An isoleucine on a helix of the target, an arsenite-transporting ATPase from Nocardioidaceae, lies against a methionine and a leucine of the starting nanobody. The structures and binding effects described here are all computed, and none is measured.

Target sequence: MVSIRVFEPALCCNTGVCGEDVDQALVSFSADLEFLISQGVDISRHNLANDTAAFIQNPVVANFIGAVGSEGLPLVLVDNVAVLTGRYPTREMLVRYAGLASAGAKTLPLATVPSQGCCGGPSSSCC

Starting nanobody: QVQLVESGGGLVQAGGSLRLSCAASGITGSIYMWGWYRQAPGKERELVAGIFSNPTLIYYADSVKGRFTISRDNAKNTVYLQMNSLKPEDTAVYYCAAGFQLPPPQYYWGQGTQVTVSS

Here is the predicted structure of the unmutated complex.
């Protein structure tokens, strides 16, 4: 199961109380998150204001904040790899990250495996 | 060559207090986060308290909430951990960590200071 983690800036929007200045992308993301959870996807959101430990303890997140500041959030990690920064993911992006659109793929190598053998042998150059 | 140096550890009886300090030297950038971690023998290292700088946010682990207080002195590039009402289960090596906005950003660790709480 792929893990999706969305690290959000310190806004009041994860409580649903943000006044009239609600970002449309945030509203859409919240609905899409609930949909993906209903589909059994391992997805969670982490707001800097009320889940600060998650930001401090994850080196990928901490280094991202060190490089670009908290203004660079949201940050989306898929299996702890940064795949999107600076905006909330769309439903299509989330479905793709979760692998729902590619349910038929099961054992294919990653696209970046020119350095990894596709065979089990230690000296095999077929990969 | 950033260095983090912890001090203030030692032996104390249960119910007692200690104040840990961690001073950063060799600084060329801003410190955007501080953390105090601890690791007891045979246990995984855990974050017990942290400060995030922009925006300013403070975290405490449930096991220390109400007993430990993290604070900082930006002029001295120093973080403190005031530990009150110490219990034997607080016995550990305490490490400070800091994140710096240097190109490239780095997360640095201190050498650790032993805290031992006797019953």
């Amino acid at each position: 199961m792929v893990s999706i983690r969305v690290f959000e800036p310190a806004l009041c929007c994860n409580t649903g109380v943000c006044g009239e200045d609600v970002d449309q992308a945030l509203v859409s993301f919240s609905a899409d998150l609930e949909f993906l959870i209903s589909q059994g996807v391992d997805i969670s959101r982490h707001n800097l204001a009320n889940d600060t430990a998650a930001f401090i303890q994850n080196p990928v997140v901490a280094n991202f904040i060190g490089a670009v500041g908290s203004e660079g959030l949201p940050l989306v990690l898929v299996d702890n790899v940064a795949v999107l920064t600076g905006r909330y993911p769309t439903r299509e992006m989330l479905v793709r990250y979760a692998g729902l659109a590619s349910a038929g793929a099961k054992t294919l190598p990653l696209a970046t495996v020119p350095s990894q053998g596709c065979c089990g042998g230690p000296s095999s150059s077929c990969c | 060559q950033v260095q983090l140096v912890e001090s203030g550890g030692g032996l104390v009886q249960a119910g007692g207090s200690l104040r840990l300090s961690c001073a950063a030297s060799g600084i060329t950038g801003s410190i955007y986060m501080w953390g105090w971690y601890r690791q007891a023998p045979g246990k995984e290292r855990e974050l017990v308290a942290g400060i995030f700088s922009n925006p300013t946010l403070i975290y405490y682990a449930d096991s220390v909430k109400g007993r430990f207080t993290i604070s900082r002195d930006n002029a001295k590039n120093t973080v403190y951990l005031q530990m009150n009402s110490l219990k034997p289960e607080d016995t550990a090596v305490y490490y400070c960590a800091a994140g710096f906005q240097l190109p490239p950003p780095q997360y640095y660790w201190g050498q650790g200071t032993q805290v031992t709480v006797s019953s």

Numbering runs sequentially along each chain, without an antibody scheme. The isoleucine is the target's I56, part of a mostly helical surface from L48 to S70. The binder initially meets this surface with all three complementarity-determining regions (CDRs) and with framework residue L47.

## Candidate 1: positions 54 and 55

With N to R at position 54 and P to I at position 55, both in CDR2, predicted recognition of the target is better. N54 makes a backbone hydrogen bond with target S70, whereas the longer arginine bonds to the backbone of G66. Position 55 leaves target A10 and L48 and just grazes I65. The pose also shifts: binder F52 gains target I56 and A62, while binder Y32 loses its hydrogen bond to A62. Neither change can be credited alone, and both are carried forward.

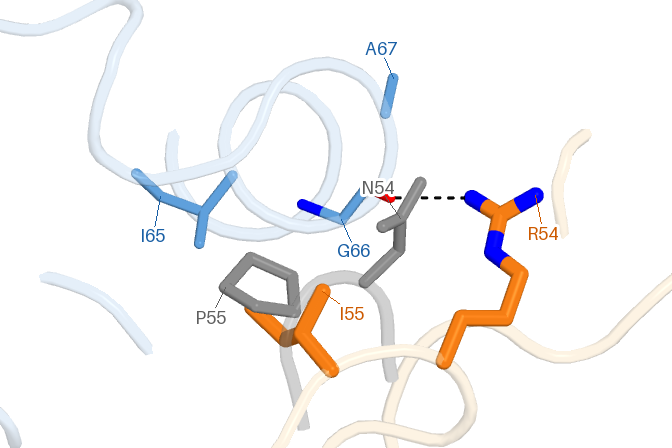
N to R at 54 and P to I at 55 near target I65, G66 and A67, with the old binder laid onto the new pose (old side chains gray, new orange, target blue). Here and below, any dashes link polar atoms that lie close in one sampled model; some don't hold up in repeat predictions, and the text doesn't count them.

## Candidate 2: positions 33 and 99

The binder with M to A at position 33 (CDR1) and G to V at position 99 (CDR3) is predicted to outbind the best design so far. Alanine gives up methionine's contact with target I56. Valine, replacing a glycine with no steady contact, rests against target P59, A62 and N63. This new nonpolar surface may outweigh the loss, and both changes are kept.

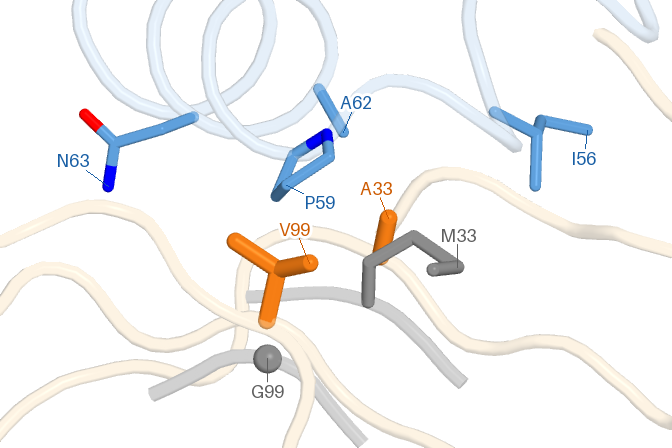
G to V at 99 and M to A at 33, with target I56, P59, A62 and N63.

## Candidate 3: positions 50 and 55

For G to V at position 50 and I to S at position 55, both in CDR2, the model gives severely impaired binding. No reliable pose emerges. G50 lies just within reach of target I56, so valine may crowd it, while serine offers target I65 less nonpolar surface than isoleucine does. Both changes are dropped.

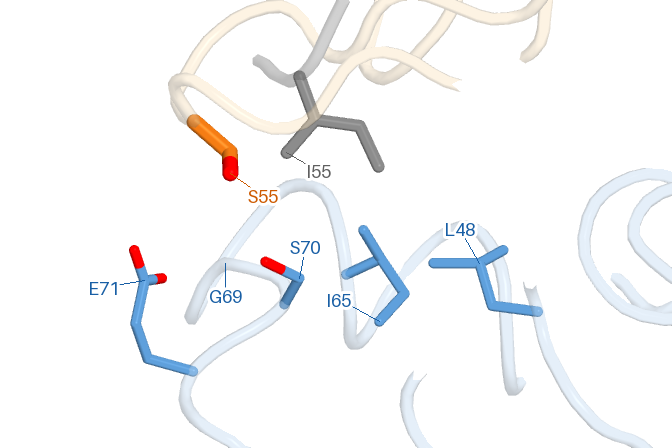
I to S at 55, with target I65, G69 and S70.

## Candidate 4: positions 54 and 107

The model suggests that R to L at position 54 and Y to F at position 107 (CDR3) leave affinity lower than before. Arginine hydrogen-bonds to the backbone of target G66 and A67 and lies along V68 and G69; leucine touches only G66. Phenylalanine stays against target P59 but lacks tyrosine's hydrogen bond to the I56 backbone. Either polar loss could matter, and neither change is kept.

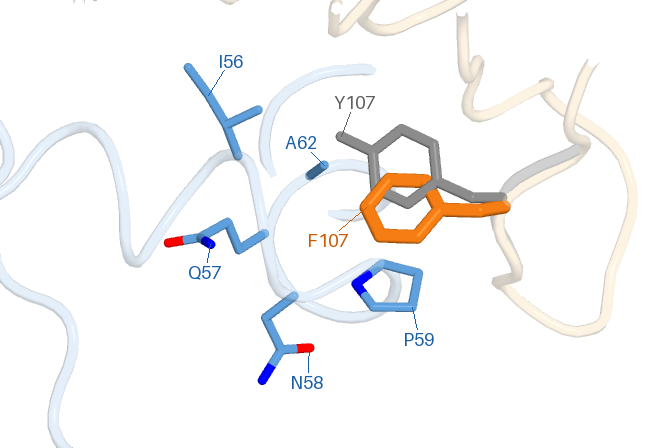
Y to F at 107, with target I56, Q57 and P59.

## Candidate 5: positions 52 and 57

F to Y at position 52 and L to E at position 57, both in CDR2, give much poorer predicted binding. Tyrosine keeps the ring's contacts with target F55, I56, A62 and I65 and adds a hydrogen bond to the F55 backbone. Glutamate loses target T52 and puts a charge beside nonpolar L48, making it the likelier culprit. The pair is rejected.

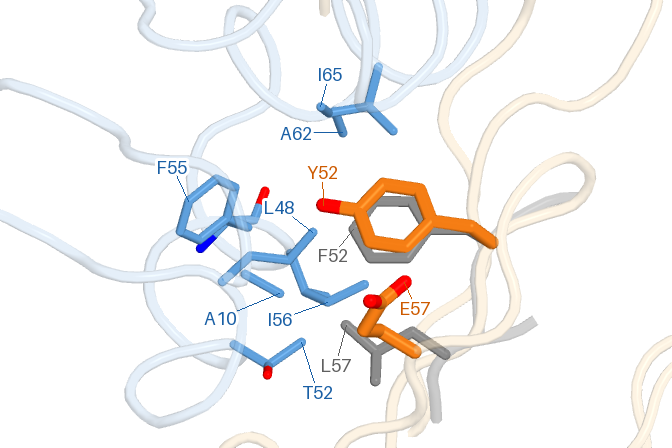
F to Y at 52 and L to E at 57, with target L48, T52, F55 and I56.

## Candidate 6: positions 59 and 107

With Y to L at position 59 (CDR2) and Y to M at position 107, the binder is likely far poorer than the best design so far. Leucine keeps target T52 and I56 but loses A53. Methionine touches only target Q57, giving up I56, P59 and the hydrogen bond. Removing both rings plausibly loosens the fit around I56, so the tyrosines stay.

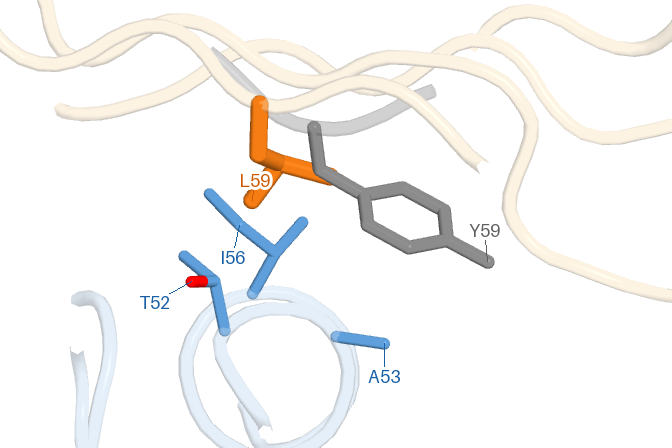
Y to L at 59, with target T52, A53 and I56.

## Candidate 7: positions 50 and 102

In the variant with G to L at position 50 and L to P at position 102 (CDR3), predicted recognition is far poorer. The model cannot place the binder with confidence. L102 has no steady target contact, although proline could distort its loop. Leucine at 50 again adds bulk next to target I56. Both changes are discarded.

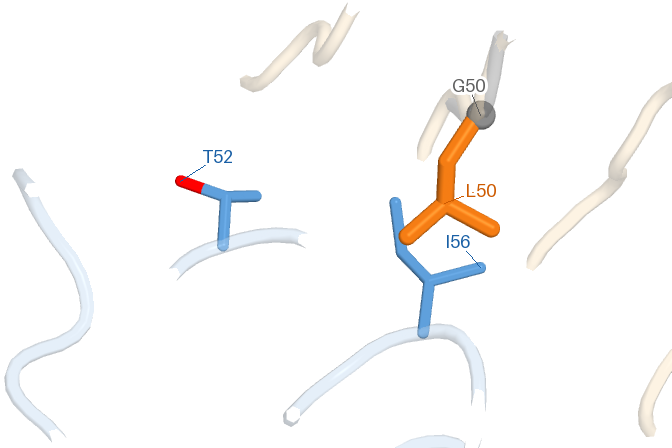
G to L at 50, laid onto the earlier pose, with target T52 and I56.

## Candidate 8: positions 50 and 52

The binder with G to K at position 50 and F to D at position 52 is expected to fall far short of the best design so far. Its pose is unresolved. In the earlier arrangement, both charges would face the largely nonpolar patch around target F55, I56 and I65, where shedding water is probably costly. Neither is retained.

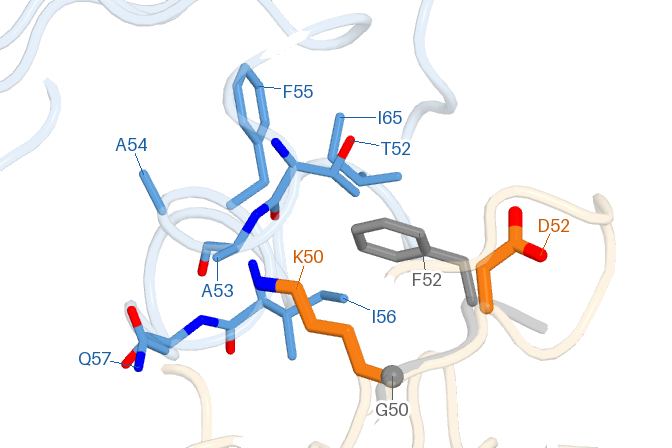
F to D at 52 and G to K at 50, laid onto the earlier pose, with target F55, I56 and I65.

## Candidate 9: positions 50 and 105

For G to I at position 50 and P to N at position 105 (CDR3), computed binding is greatly impaired. Again there is no dependable pose. P105 lies against target P59, V60 and N63, and asparagine is both more polar and more flexible. Crowding at 50 could equally explain the result, and the pair is set aside.

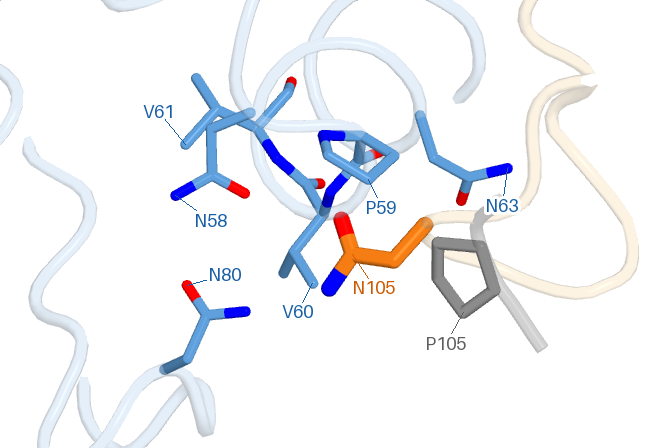
P to N at 105, laid onto the earlier pose, with target P59, V60 and N63.

## Candidate 10: positions 54 and 99

The model suggests that R to S at position 54 and V to Y at position 99 leave affinity much lower. It finds no convincing pose. Serine is probably too short to reach the target backbone as arginine does, and tyrosine may not fit where valine meets target P59, A62 and N63. R54 and V99 remain.

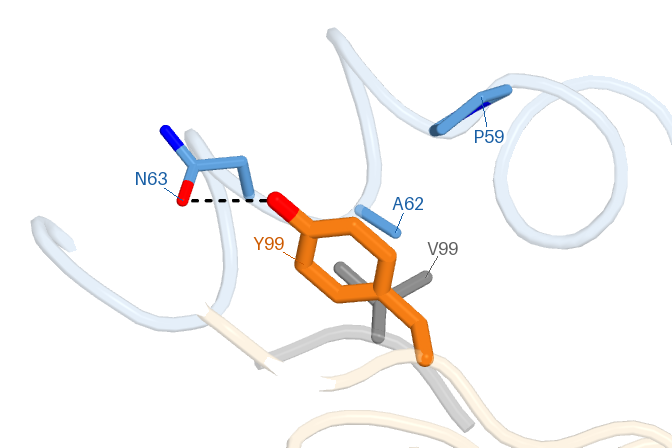
V to Y at 99, with target P59, A62 and N63.

## Candidate 11: positions 32 and 52

Y to F at position 32 (CDR1) and F to Y at position 52 leave predicted binding about the same. Phenylalanine covers target N63, G66 and A67 just as tyrosine does, so that hydroxyl seems dispensable. Y52 again bonds to the backbone of target F55. Its tolerance here points toward the glutamate as the problem in candidate 5. Neither change is adopted.

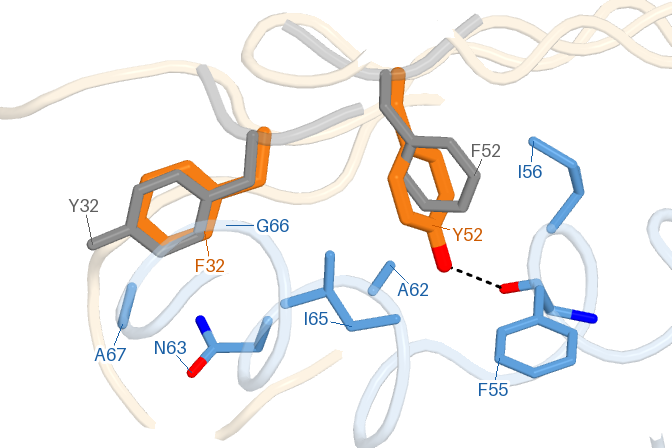
F to Y at 52 and Y to F at 32, with target F55, N63, G66 and A67.

## Candidate 12: position 52

F to L at position 52 likely makes a better binder than the best design so far. Leucine retains target I56, A62 and I65 but loses F55. Binder I55 gains target G69 and binder Y107 gains Q57, while binder F100 loses a backbone hydrogen bond with N63. The smaller nonpolar side chain may let the surfaces settle together, though the contacts alone do not establish why. This single change is carried forward.

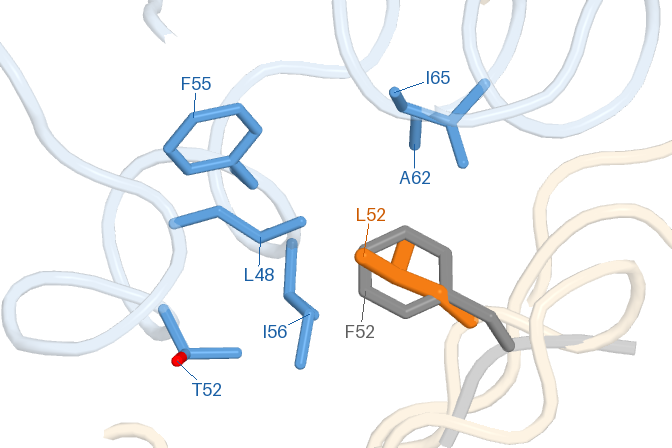
F to L at 52, with target F55, I56, A62 and I65.

## Candidate 13: positions 32 and 107

In the variant with Y to A at position 32 and Y to L at position 107, predicted recognition is essentially intact. Alanine only brushes target A62 and N63, and leucine keeps P59 without the hydrogen bond to I56. Binder F100 regains its bond with N63, which may compensate. Neither tyrosine appears essential in this setting, but without a gain both stay.

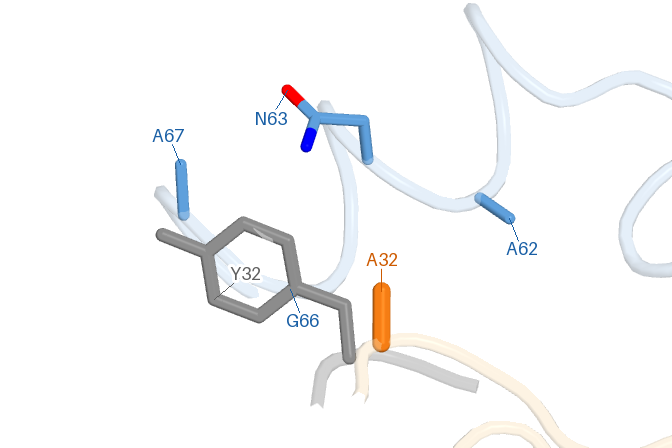
Y to A at 32, with target A62, N63, G66 and A67.

## Candidate 14: position 32

The binder with Y to S at position 32 is predicted roughly to match the best design so far. Serine loses target G66 and A67 but touches A62 and hydrogen-bonds to N63. A small polar group thus seems to serve about as well as a ring here. The change is not adopted.

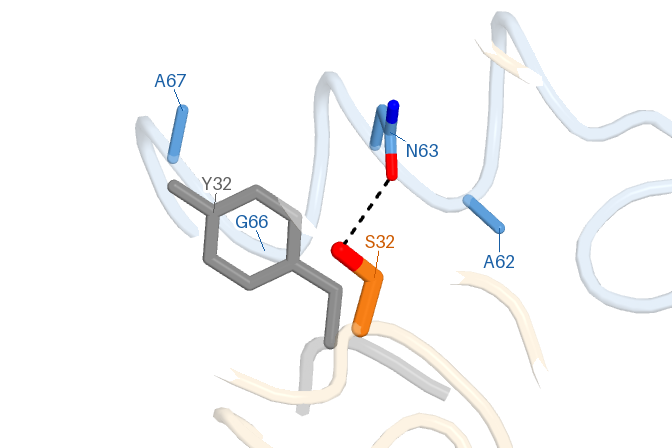
Y to S at 32, with target A62, N63, G66 and A67.

## Candidate 15: positions 50 and 59

For G to A at position 50 and Y to D at position 59, the model gives strongly impaired binding. Alanine contacts target I56, but binder L47 and Y107 no longer lie against it, hinting that even a methyl group intrudes. Aspartate hydrogen-bonds to target T52 while surrendering A53 and I56. Either change could be responsible, and both are dropped.

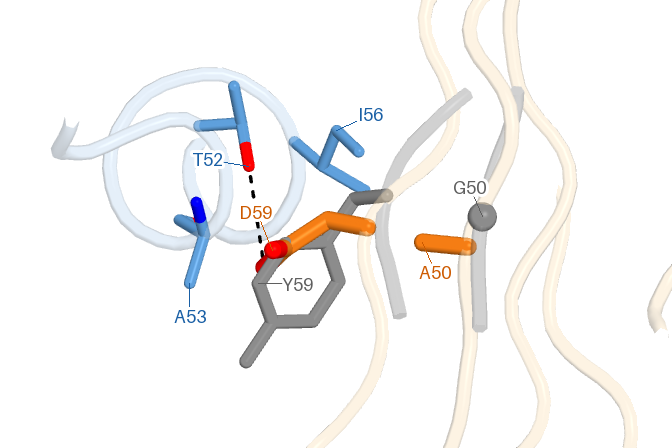
Y to D at 59 and G to A at 50, with target T52, A53 and I56.

## Candidate 16: positions 52 and 59

The model suggests that L to N at position 52 and Y to F at position 59 leave affinity far lower than before. Asparagine loses target I56 and only skims A62, I65 and G66. Phenylalanine keeps target T52 and A53 but also loses I56. A polar amide probably suits this patch poorly, although the missing hydroxyl may contribute. Neither change is kept.

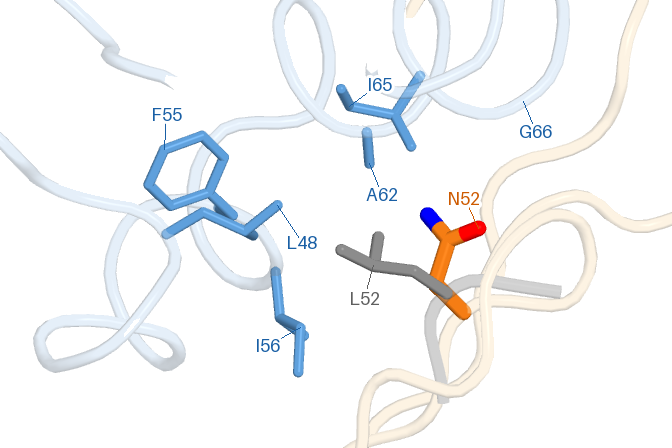
L to N at 52, with target I56, A62, I65 and G66.

## What the target favors

The best design overall is candidate 12, which differs from the start by A33, L52, R54, I55 and V99. Its interface is modelled confidently, and its predicted binding is far better than that of the starting nanobody.

Final sequence: QVQLVESGGGLVQAGGSLRLSCAASGITGSIYAWGWYRQAPGKERELVAGILSRITLIYYADSVKGRFTISRDNAKNTVYLQMNSLKPEDTAVYYCAAVFQLPPPQYYWGQGTQVTVSS

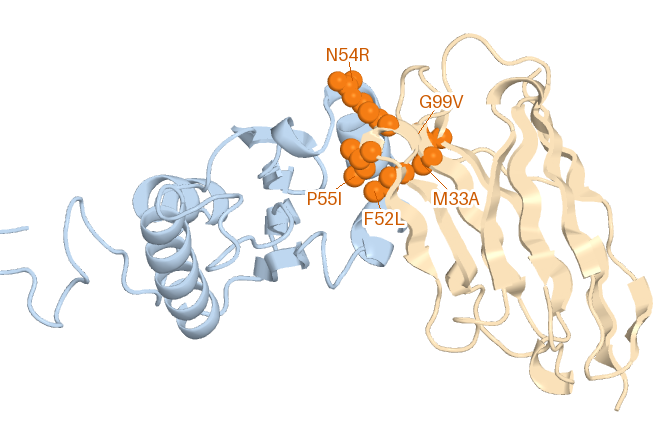
The whole final complex, with the target pale blue, the binder pale orange and the side chains that differ from the start as orange spheres.

The predictions favor nonpolar cover around target I56, supplied by binder L47, L52, Y59 and Y107. Leucine is preferred to phenylalanine at 52, the only gain isolated by a single change. The other preferences rest largely on paired changes: tyrosine at 59, leucine at 57 against target L48 and T52, and compact V99 and P105 beside target N63. Where the target's helix gives way to a loop, the predictions favor nonpolar I55 and the long reach of R54, which bonds to the target backbone. Position 32 accepts large or small side chains, and 107 tolerates leucine in one pairing.

The predictions argue against any side chain at 50, since every candidate replacing that glycine fares much worse, though always with a second change. They also disfavor charged or small polar residues at 52, acidic residues at 57 and 59, shorter side chains at 54 and a large ring at 99.